A phenylalanine on a loop marks one end of this binding site, which otherwise consists largely of hydrophobic helix surface, with a few charged residues at its margins. The target is a phospholipase C/D domain-containing protein from unclassified Deltaproteobacteria, possibly a single domain of it. The binder is an 86-residue minibinder that meets it with two helices. All structures and binding outcomes here are computed, not measured.

Target sequence: MKLRDHVITGTVGAAVLYPLLGTGSLAFWLASIFIDIDHYLDFLWNNRFTDFSVRSMFAYHDWLYKKLHRPEFLNIELFHTAEFLGPLLLIALWTDSGLLLSLWLGCIFHCMLDAVNLAVNRAPFVRAHSFTEYFIRRRLLAKKGLRPADLYQEAVRMTREA

Starting design: YRRRRRDWRKKQKKKKKRKKQSEEIKVVIKFFYQFILLIIVVIILQKKKKNGKNKKLFKKIVIKIIILLWIQYIELRIYIIEEIIP

Co-folded model of the target and the binder:
Amino acid sequence: MKLRDHVITGTVGAAVLYPLLGTGSLAFWLASIFIDIDHYLDFLWNNRFTDFSVRSMFAYHDWLYKKLHRPEFLNIELFHTAEFLGPLLLIALWTDSGLLLSLWLGCIFHCMLDAVNLAVNRAPFVRAHSFTEYFIRRRLLAKKGLRPADLYQEAVRMTREA
Amino acid sequence: YRRRRRDWRKKQKKKKKRKKQSEEIKVVIKFFYQFILLIIVVIILQKKKKNGKNKKLFKKIVIKIIILLWIQYIELRIYIIEEIIP
Repeated sequence: MKLRDHVITGTVGAAVLYPLLGTGSLAFWLASIFIDIDHYLDFLWNNRFTDFSVRSMFAYHDWLYKKLHRPEFLNIELFHTAEFLGPLLLIALWTDSGLLLSLWLGCIFHCMLDAVNLAVNRAPFVRAHSFTEYFIRRRLLAKKGLRPADLYQEAVRMTREA
Repeated sequence: YRRRRRDWRKKQKKKKKRKKQSEEIKVVIKFFYQFILLIIVVIILQKKKKNGKNKKLFKKIVIKIIILLWIQYIELRIYIIEEIIP
């Protein structure tokens, strides 16, 4: 889903939830947009921290989005995982933090919209929701001769040749 | 005759694809249902103002519900890996 779409939907969500969250609706809004910072980290990781260009990062992800139906496509994003969202919720509940709960709600809202977008594009299962899921699925793909890493390296090469 | 057999195979492939898409849609709907329930439970917890002992008991009940929703979510992801994706 494009950044603009998250800004628009996050703003609407924050406005609708304002009576329940109060000032926490700002935390919801920020989380609903900035959770995608993991996409920049993913780009940096796959280019071995040699290209920090935000323009290249967008080109990288635009190319990958066109390849959603490739059989080797398996996506994972650090902040869209249960290993991040689960502990965030648990800490929010343990500490009775309205701020953390609002941040978590913003993240979940964003992730649900991403899931809707993937389903609309007929690729509802390309994103792993945990690192455990990712490694199991990566191994299963390897048995078929399919490696997700090859696709991501192709995407990095495409941003260097543009 | 050859054209009819090819048309029949095309039709069967189309039917199989539609059936698989129907199963995928059902799984996606179950996934959203789980997340909507989780969000509702969390919102109810957020809205409920504390009342010493009652807040602690209510919080324990909500955490238990969240754990059950998490278990169902994990079962759904396992189902996707085992039955849908292969």

Each round applies swaps to the incumbent, the best binder so far.

## Round 1

Engagement of the target by the F35S+I39T+K59E variant is predicted to persist about unchanged, so the incumbent stays. On helix 1, S35 keeps the target's M112 but loses I108, and T39 only grazes the surface. On helix 2, E59 gives up hydrogen bonds to the target's L93 and W94 backbone and a salt bridge to D96. The contacts do not explain why these losses cost so little.

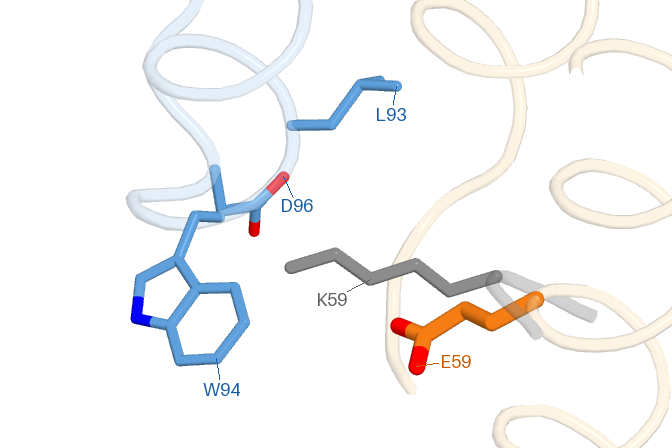
K59E beside target L93, W94 and D96, with the old side chain gray, the new one orange and target residues blue. Each close-up shows one of several predicted models, with close polar atoms joined by dashes; the text follows the consensus of the predictions, so the two can differ.

## Round 2

The expectation is that V28T+R77M+I81W weakens binding greatly, and it is dropped. No reliable binding geometry emerges. In the incumbent, V28 rests on the target's P124 and F125, and I81 on E133 and R137. R77 hydrogen-bonds to the target's R127 backbone, lies against H129 and pairs with E133. Methionine cannot reproduce that polar network, but the other swaps may also contribute.

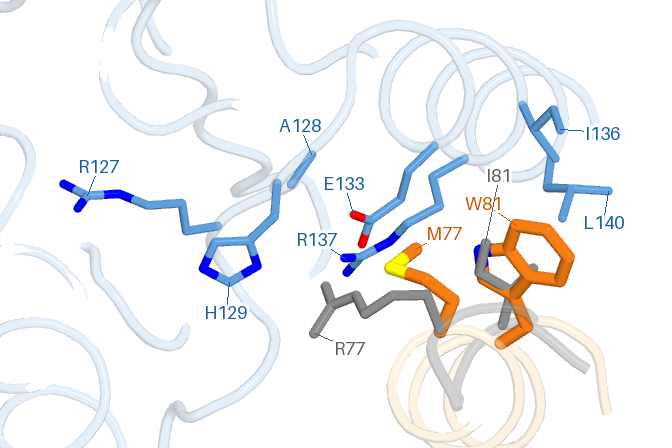
R77M+I81W near target R127, H129, E133 and R137.

## Round 3

The I63L+I85L mutant should bind about as well as the incumbent, which is retained. Position 63 stays peripheral, brushing the target's L90 instead of L93. Near the binder's C-terminus, L85 meets the target's F125 and R137 just as isoleucine does, consistent with a conservative exchange.

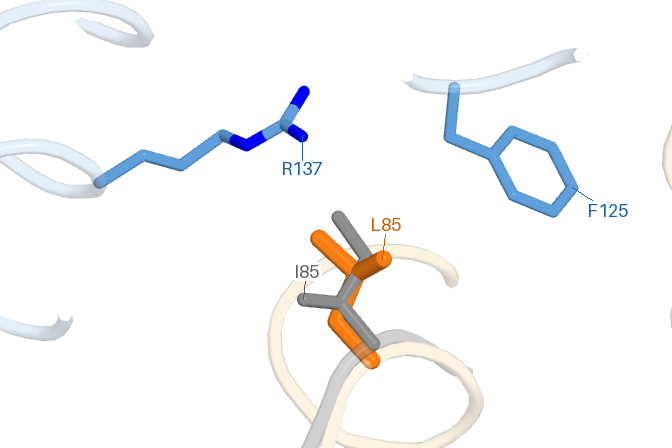
I85L with target F125 and R137.

## Round 4

Once F31A+K47E+R77Y is introduced, the design becomes a far weaker binder in the model, and the swaps are discarded. Its placement is uncertain. The swaps remove the F31 ring from the target's H129, reverse the charge of K47 beside the target's L20, and again eliminate the salt bridge from R77 to the target's E133.

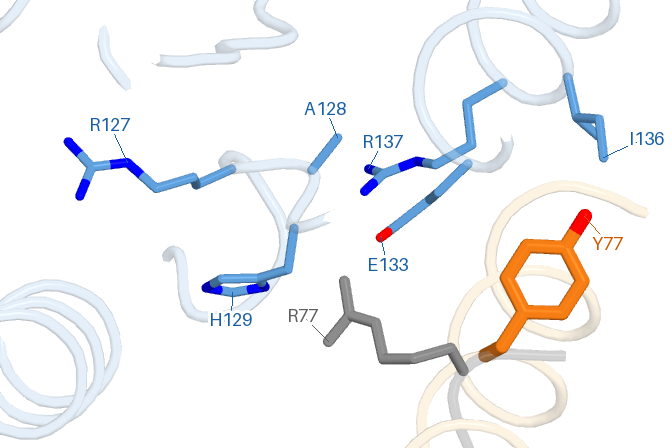
R77Y near target R127, H129, E133 and R137.

## Round 5

In the presence of Q21E+L38A, predicted binding appears diminished, and the incumbent stands. The model finds no dependable pose. Q21 originally hydrogen-bonds to the target's R122, a partner that glutamate could in principle suit. L38 leans on the target's W104, so shortening it to alanine plausibly sacrifices useful hydrophobic contact.

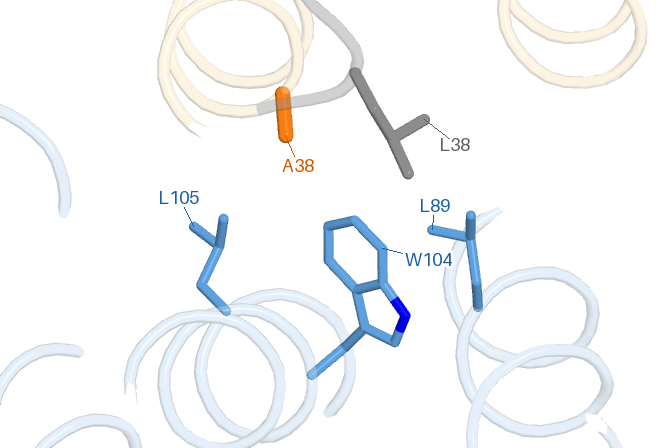
L38A near target L89, W104 and L105.

## Round 6

Per the model, K55M+K59Y+I63V probably lowers affinity sharply, and it is rejected. No trustworthy complex results. Both binder lysines lose the charge that pairs with the target's D96, yet round 1 loses those salt bridges at little cost. Poor accommodation of tyrosine near the target's L93 and W94 is one possible cause.

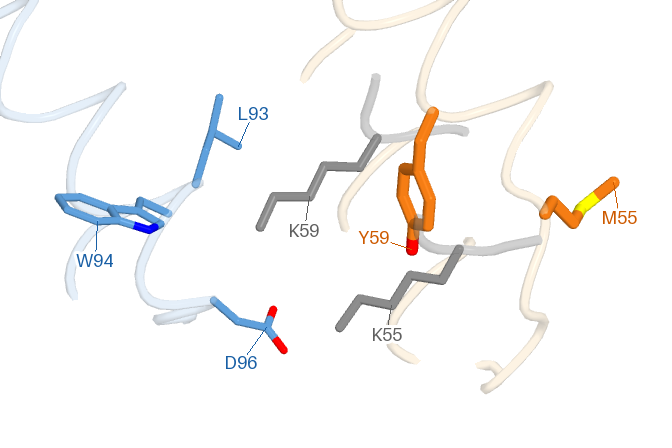
K55M+K59Y near target L93, W94 and D96.

## Round 7

Engagement by the E24A+L38I variant is predicted to wane, leaving the incumbent in place. A24 still touches the target's F125, but I38 no longer holds W104. The binder shifts, parting V28 from the target's F125 and V42 from W104. With round 5, this suggests that leucine's reach and shape matter at 38, although neither round isolates it.

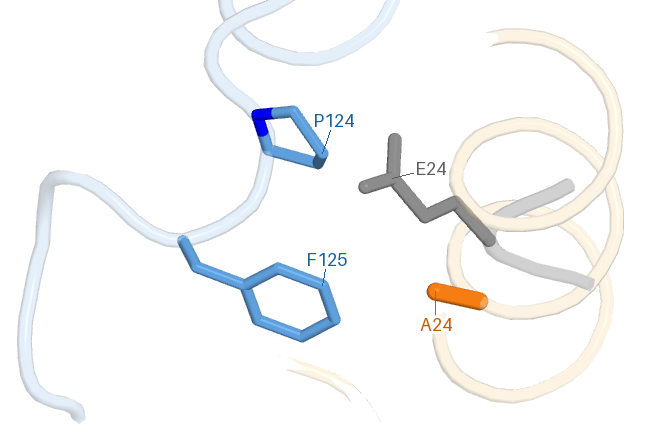
E24A with target P124 and F125.

## Round 8

The expectation is that F31S+F32N+L45M strengthens binding, and this variant becomes the incumbent. S31 leaves the target's H129, N32 only skims M112, A115 and V116, and M45 keeps L93. Meanwhile the binder's V28 gains the target's A119, and I36 gains M112. Removing two bulky rings may let helix 1 settle differently, but no single swap can be credited.

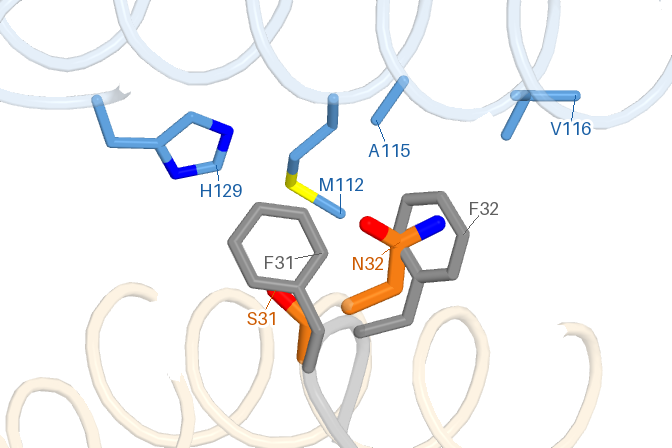
F31S+F32N near target M112, A115, V116 and H129.

## Round 9

The V28A+R77F mutant should bind far less avidly than the incumbent and is set aside. It cannot be placed with confidence. Alanine offers less surface to the target's A119, P124 and F125, while phenylalanine supplies neither the charge for E133 nor a hydrogen bond to the R127 backbone.

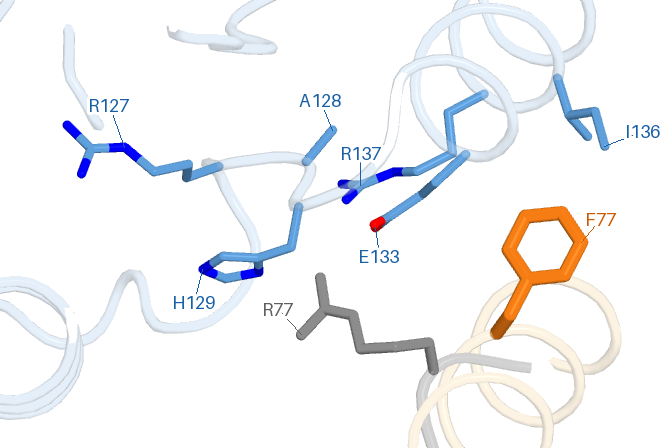
R77F near target R127, H129, E133 and R137.

## Round 10

Once M45F+K55F is introduced, the design becomes a tighter binder in the model, and both swaps carry forward. F45 keeps the target's L93 and adds L101, suggesting that a broad ring suits this leucine surface. F55 lies against the target's D96 in place of a salt bridge. Nearby, the binder's V42 and I43 gain the target's L105, and Q46 hydrogen-bonds to the G98 backbone.

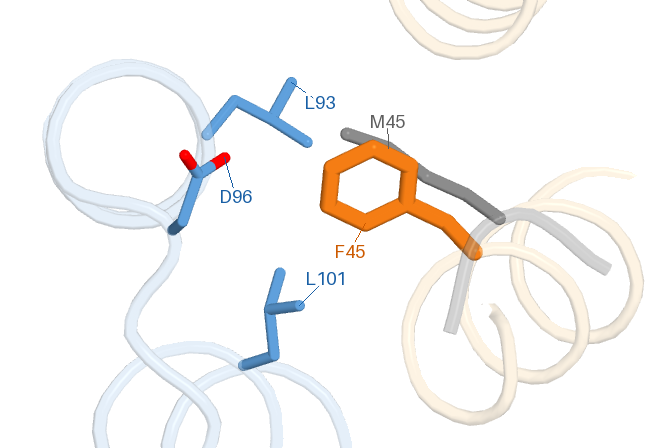
M45F with target L93, D96 and L101.

## Round 11

In the presence of F45E+R77L, predicted binding appears greatly diminished, so the incumbent holds. No convincing pose is found. Glutamate would put a charge against the target's L93 and L101, close to acidic D96, and leucine cannot pair with E133. Either could account for the decline.

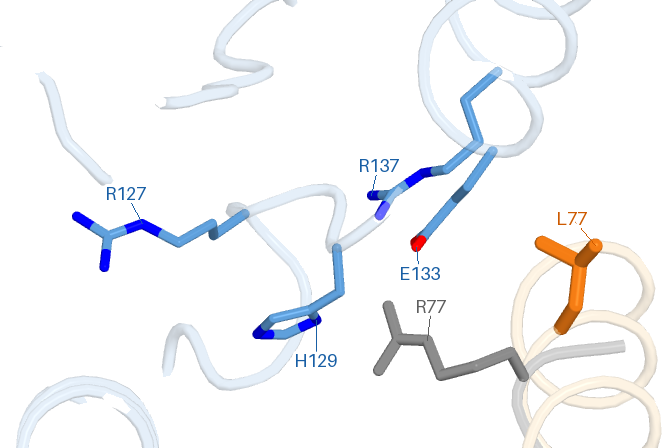
R77L near target R127, H129, E133 and R137.

## Round 12

Per the model, I39L+R77E+I80W probably lowers affinity substantially, and it is not kept. The binding geometry is unresolved. I39L is a modest change over the target's L105 and I108. More drastically, E77 would face the target's E133 with like charge, and tryptophan adds considerable bulk where I80 meets F125.

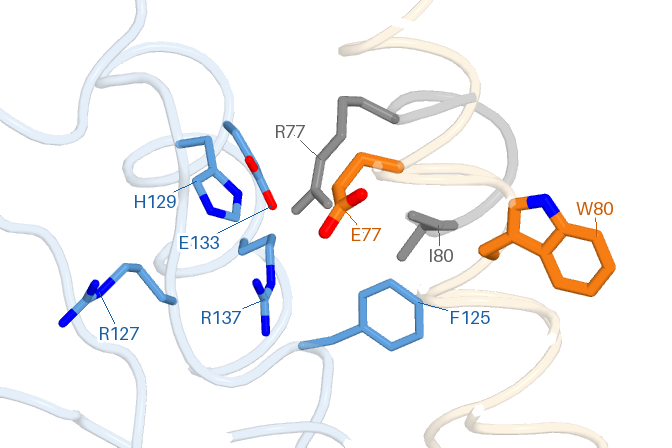
R77E+I80W near target F125, H129, E133 and R137.

## Round 13

Engagement by the N32F+W70V variant is predicted to intensify, making it the incumbent. The restored F32 sits on the target's M112 and V116, and the binder's F35 gains C111. V70 lacks the tryptophan's contacts with the target's A82 and G86, which therefore seem dispensable. The ring suits its nonpolar patch, but round 8 improves while removing it, so the benefit may depend on context or come from W70V.

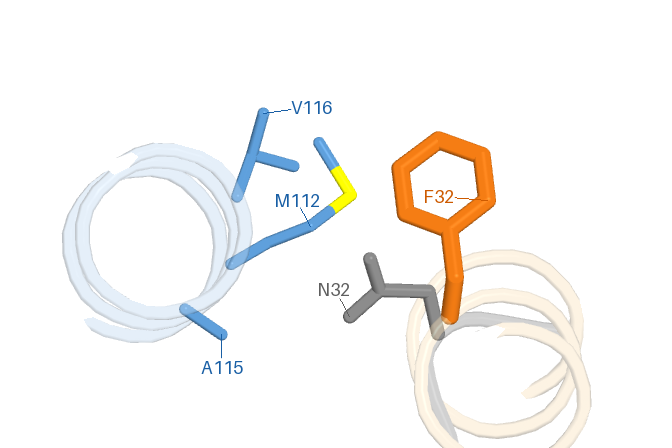
N32F with target M112, A115 and V116.

## Round 14

The expectation is that K17M+I80Y+I84Y weakens binding markedly, and it is dropped. Position 17 makes no lasting contact before or after. Y80 still meets the target's F125, but Y84 does not, and the binder's V28 loses it too. Larger rings may disturb the fit of aliphatic side chains around this phenylalanine.

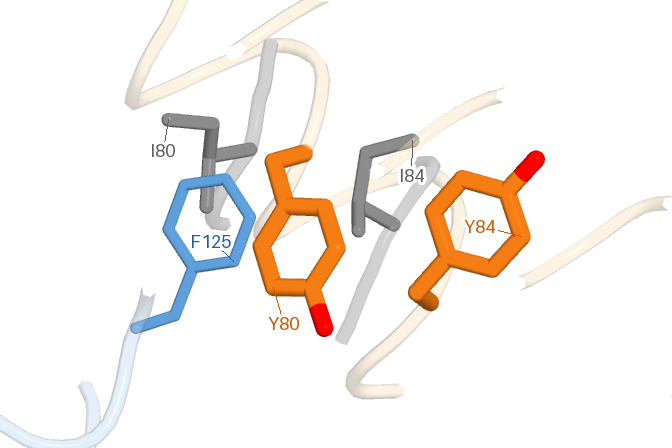
I80Y+I84Y with target F125.

## Round 15

The I66F+I80Y mutant should bind much less avidly than the incumbent, which remains. No reliable pose emerges. I66 only brushes the target's L89 and L93, so a ring there is untested on its own. Position 80 again receives an aromatic beside the target's F125, a feature shared with the declines in rounds 12 and 14.

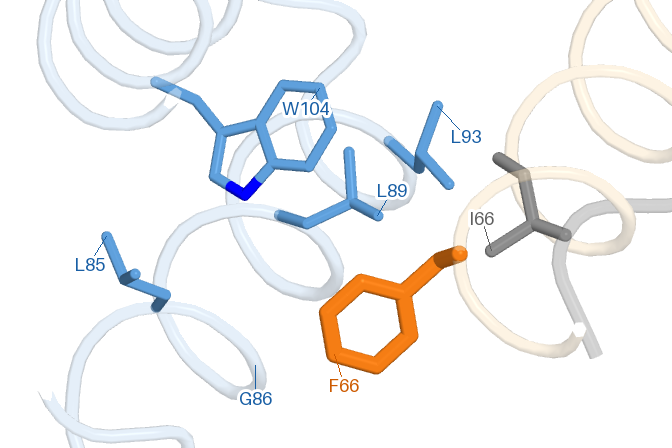
I66F near target L85, L89, L93 and W104.

## What the target wants

The best design is that of round 13, carrying F31S+L45F+K55F+W70V relative to the start. It is predicted to bind far better, with a confidently modelled interface.

Final design: YRRRRRDWRKKQKKKKKRKKQSEEIKVVIKSFYQFILLIIVVIIFQKKKKNGKNFKLFKKIVIKIIILLVIQYIELRIYIIEEIIP

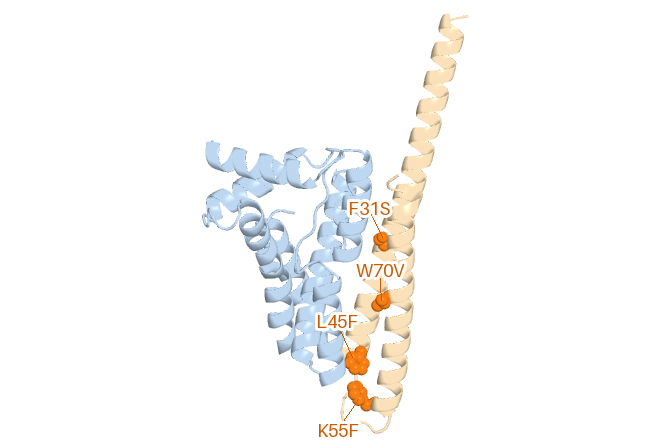
The final complex, with the target pale blue, the binder pale orange and side chains that differ from the start as orange spheres.

The predictions favor a hydrophobic face on binder helix 1: F32 and F35 over the target's M112, L38 and V42 against W104, I39 on I108, and F45 across L93 and L101. Smaller polar residues at 35 and 39 are tolerated, and rings at 31 and 70 are unnecessary. At the edge, the binder's Q46 hydrogen-bonds to the target's G98 and S102, while K59 pairs with D96, though that bridge appears optional.

Around the target's F125, the predictions favor aliphatic side chains: V27, V28, I80, I84, and isoleucine or leucine at 85. They also favor arginine at 77, which links the target's R127 backbone, H129 and E133. Every variant replacing it fares far worse, although each carries other swaps. With the same caveat, they disfavor aromatics at 80, alanine or threonine at 28, alanine or isoleucine at 38, and an acid at 45.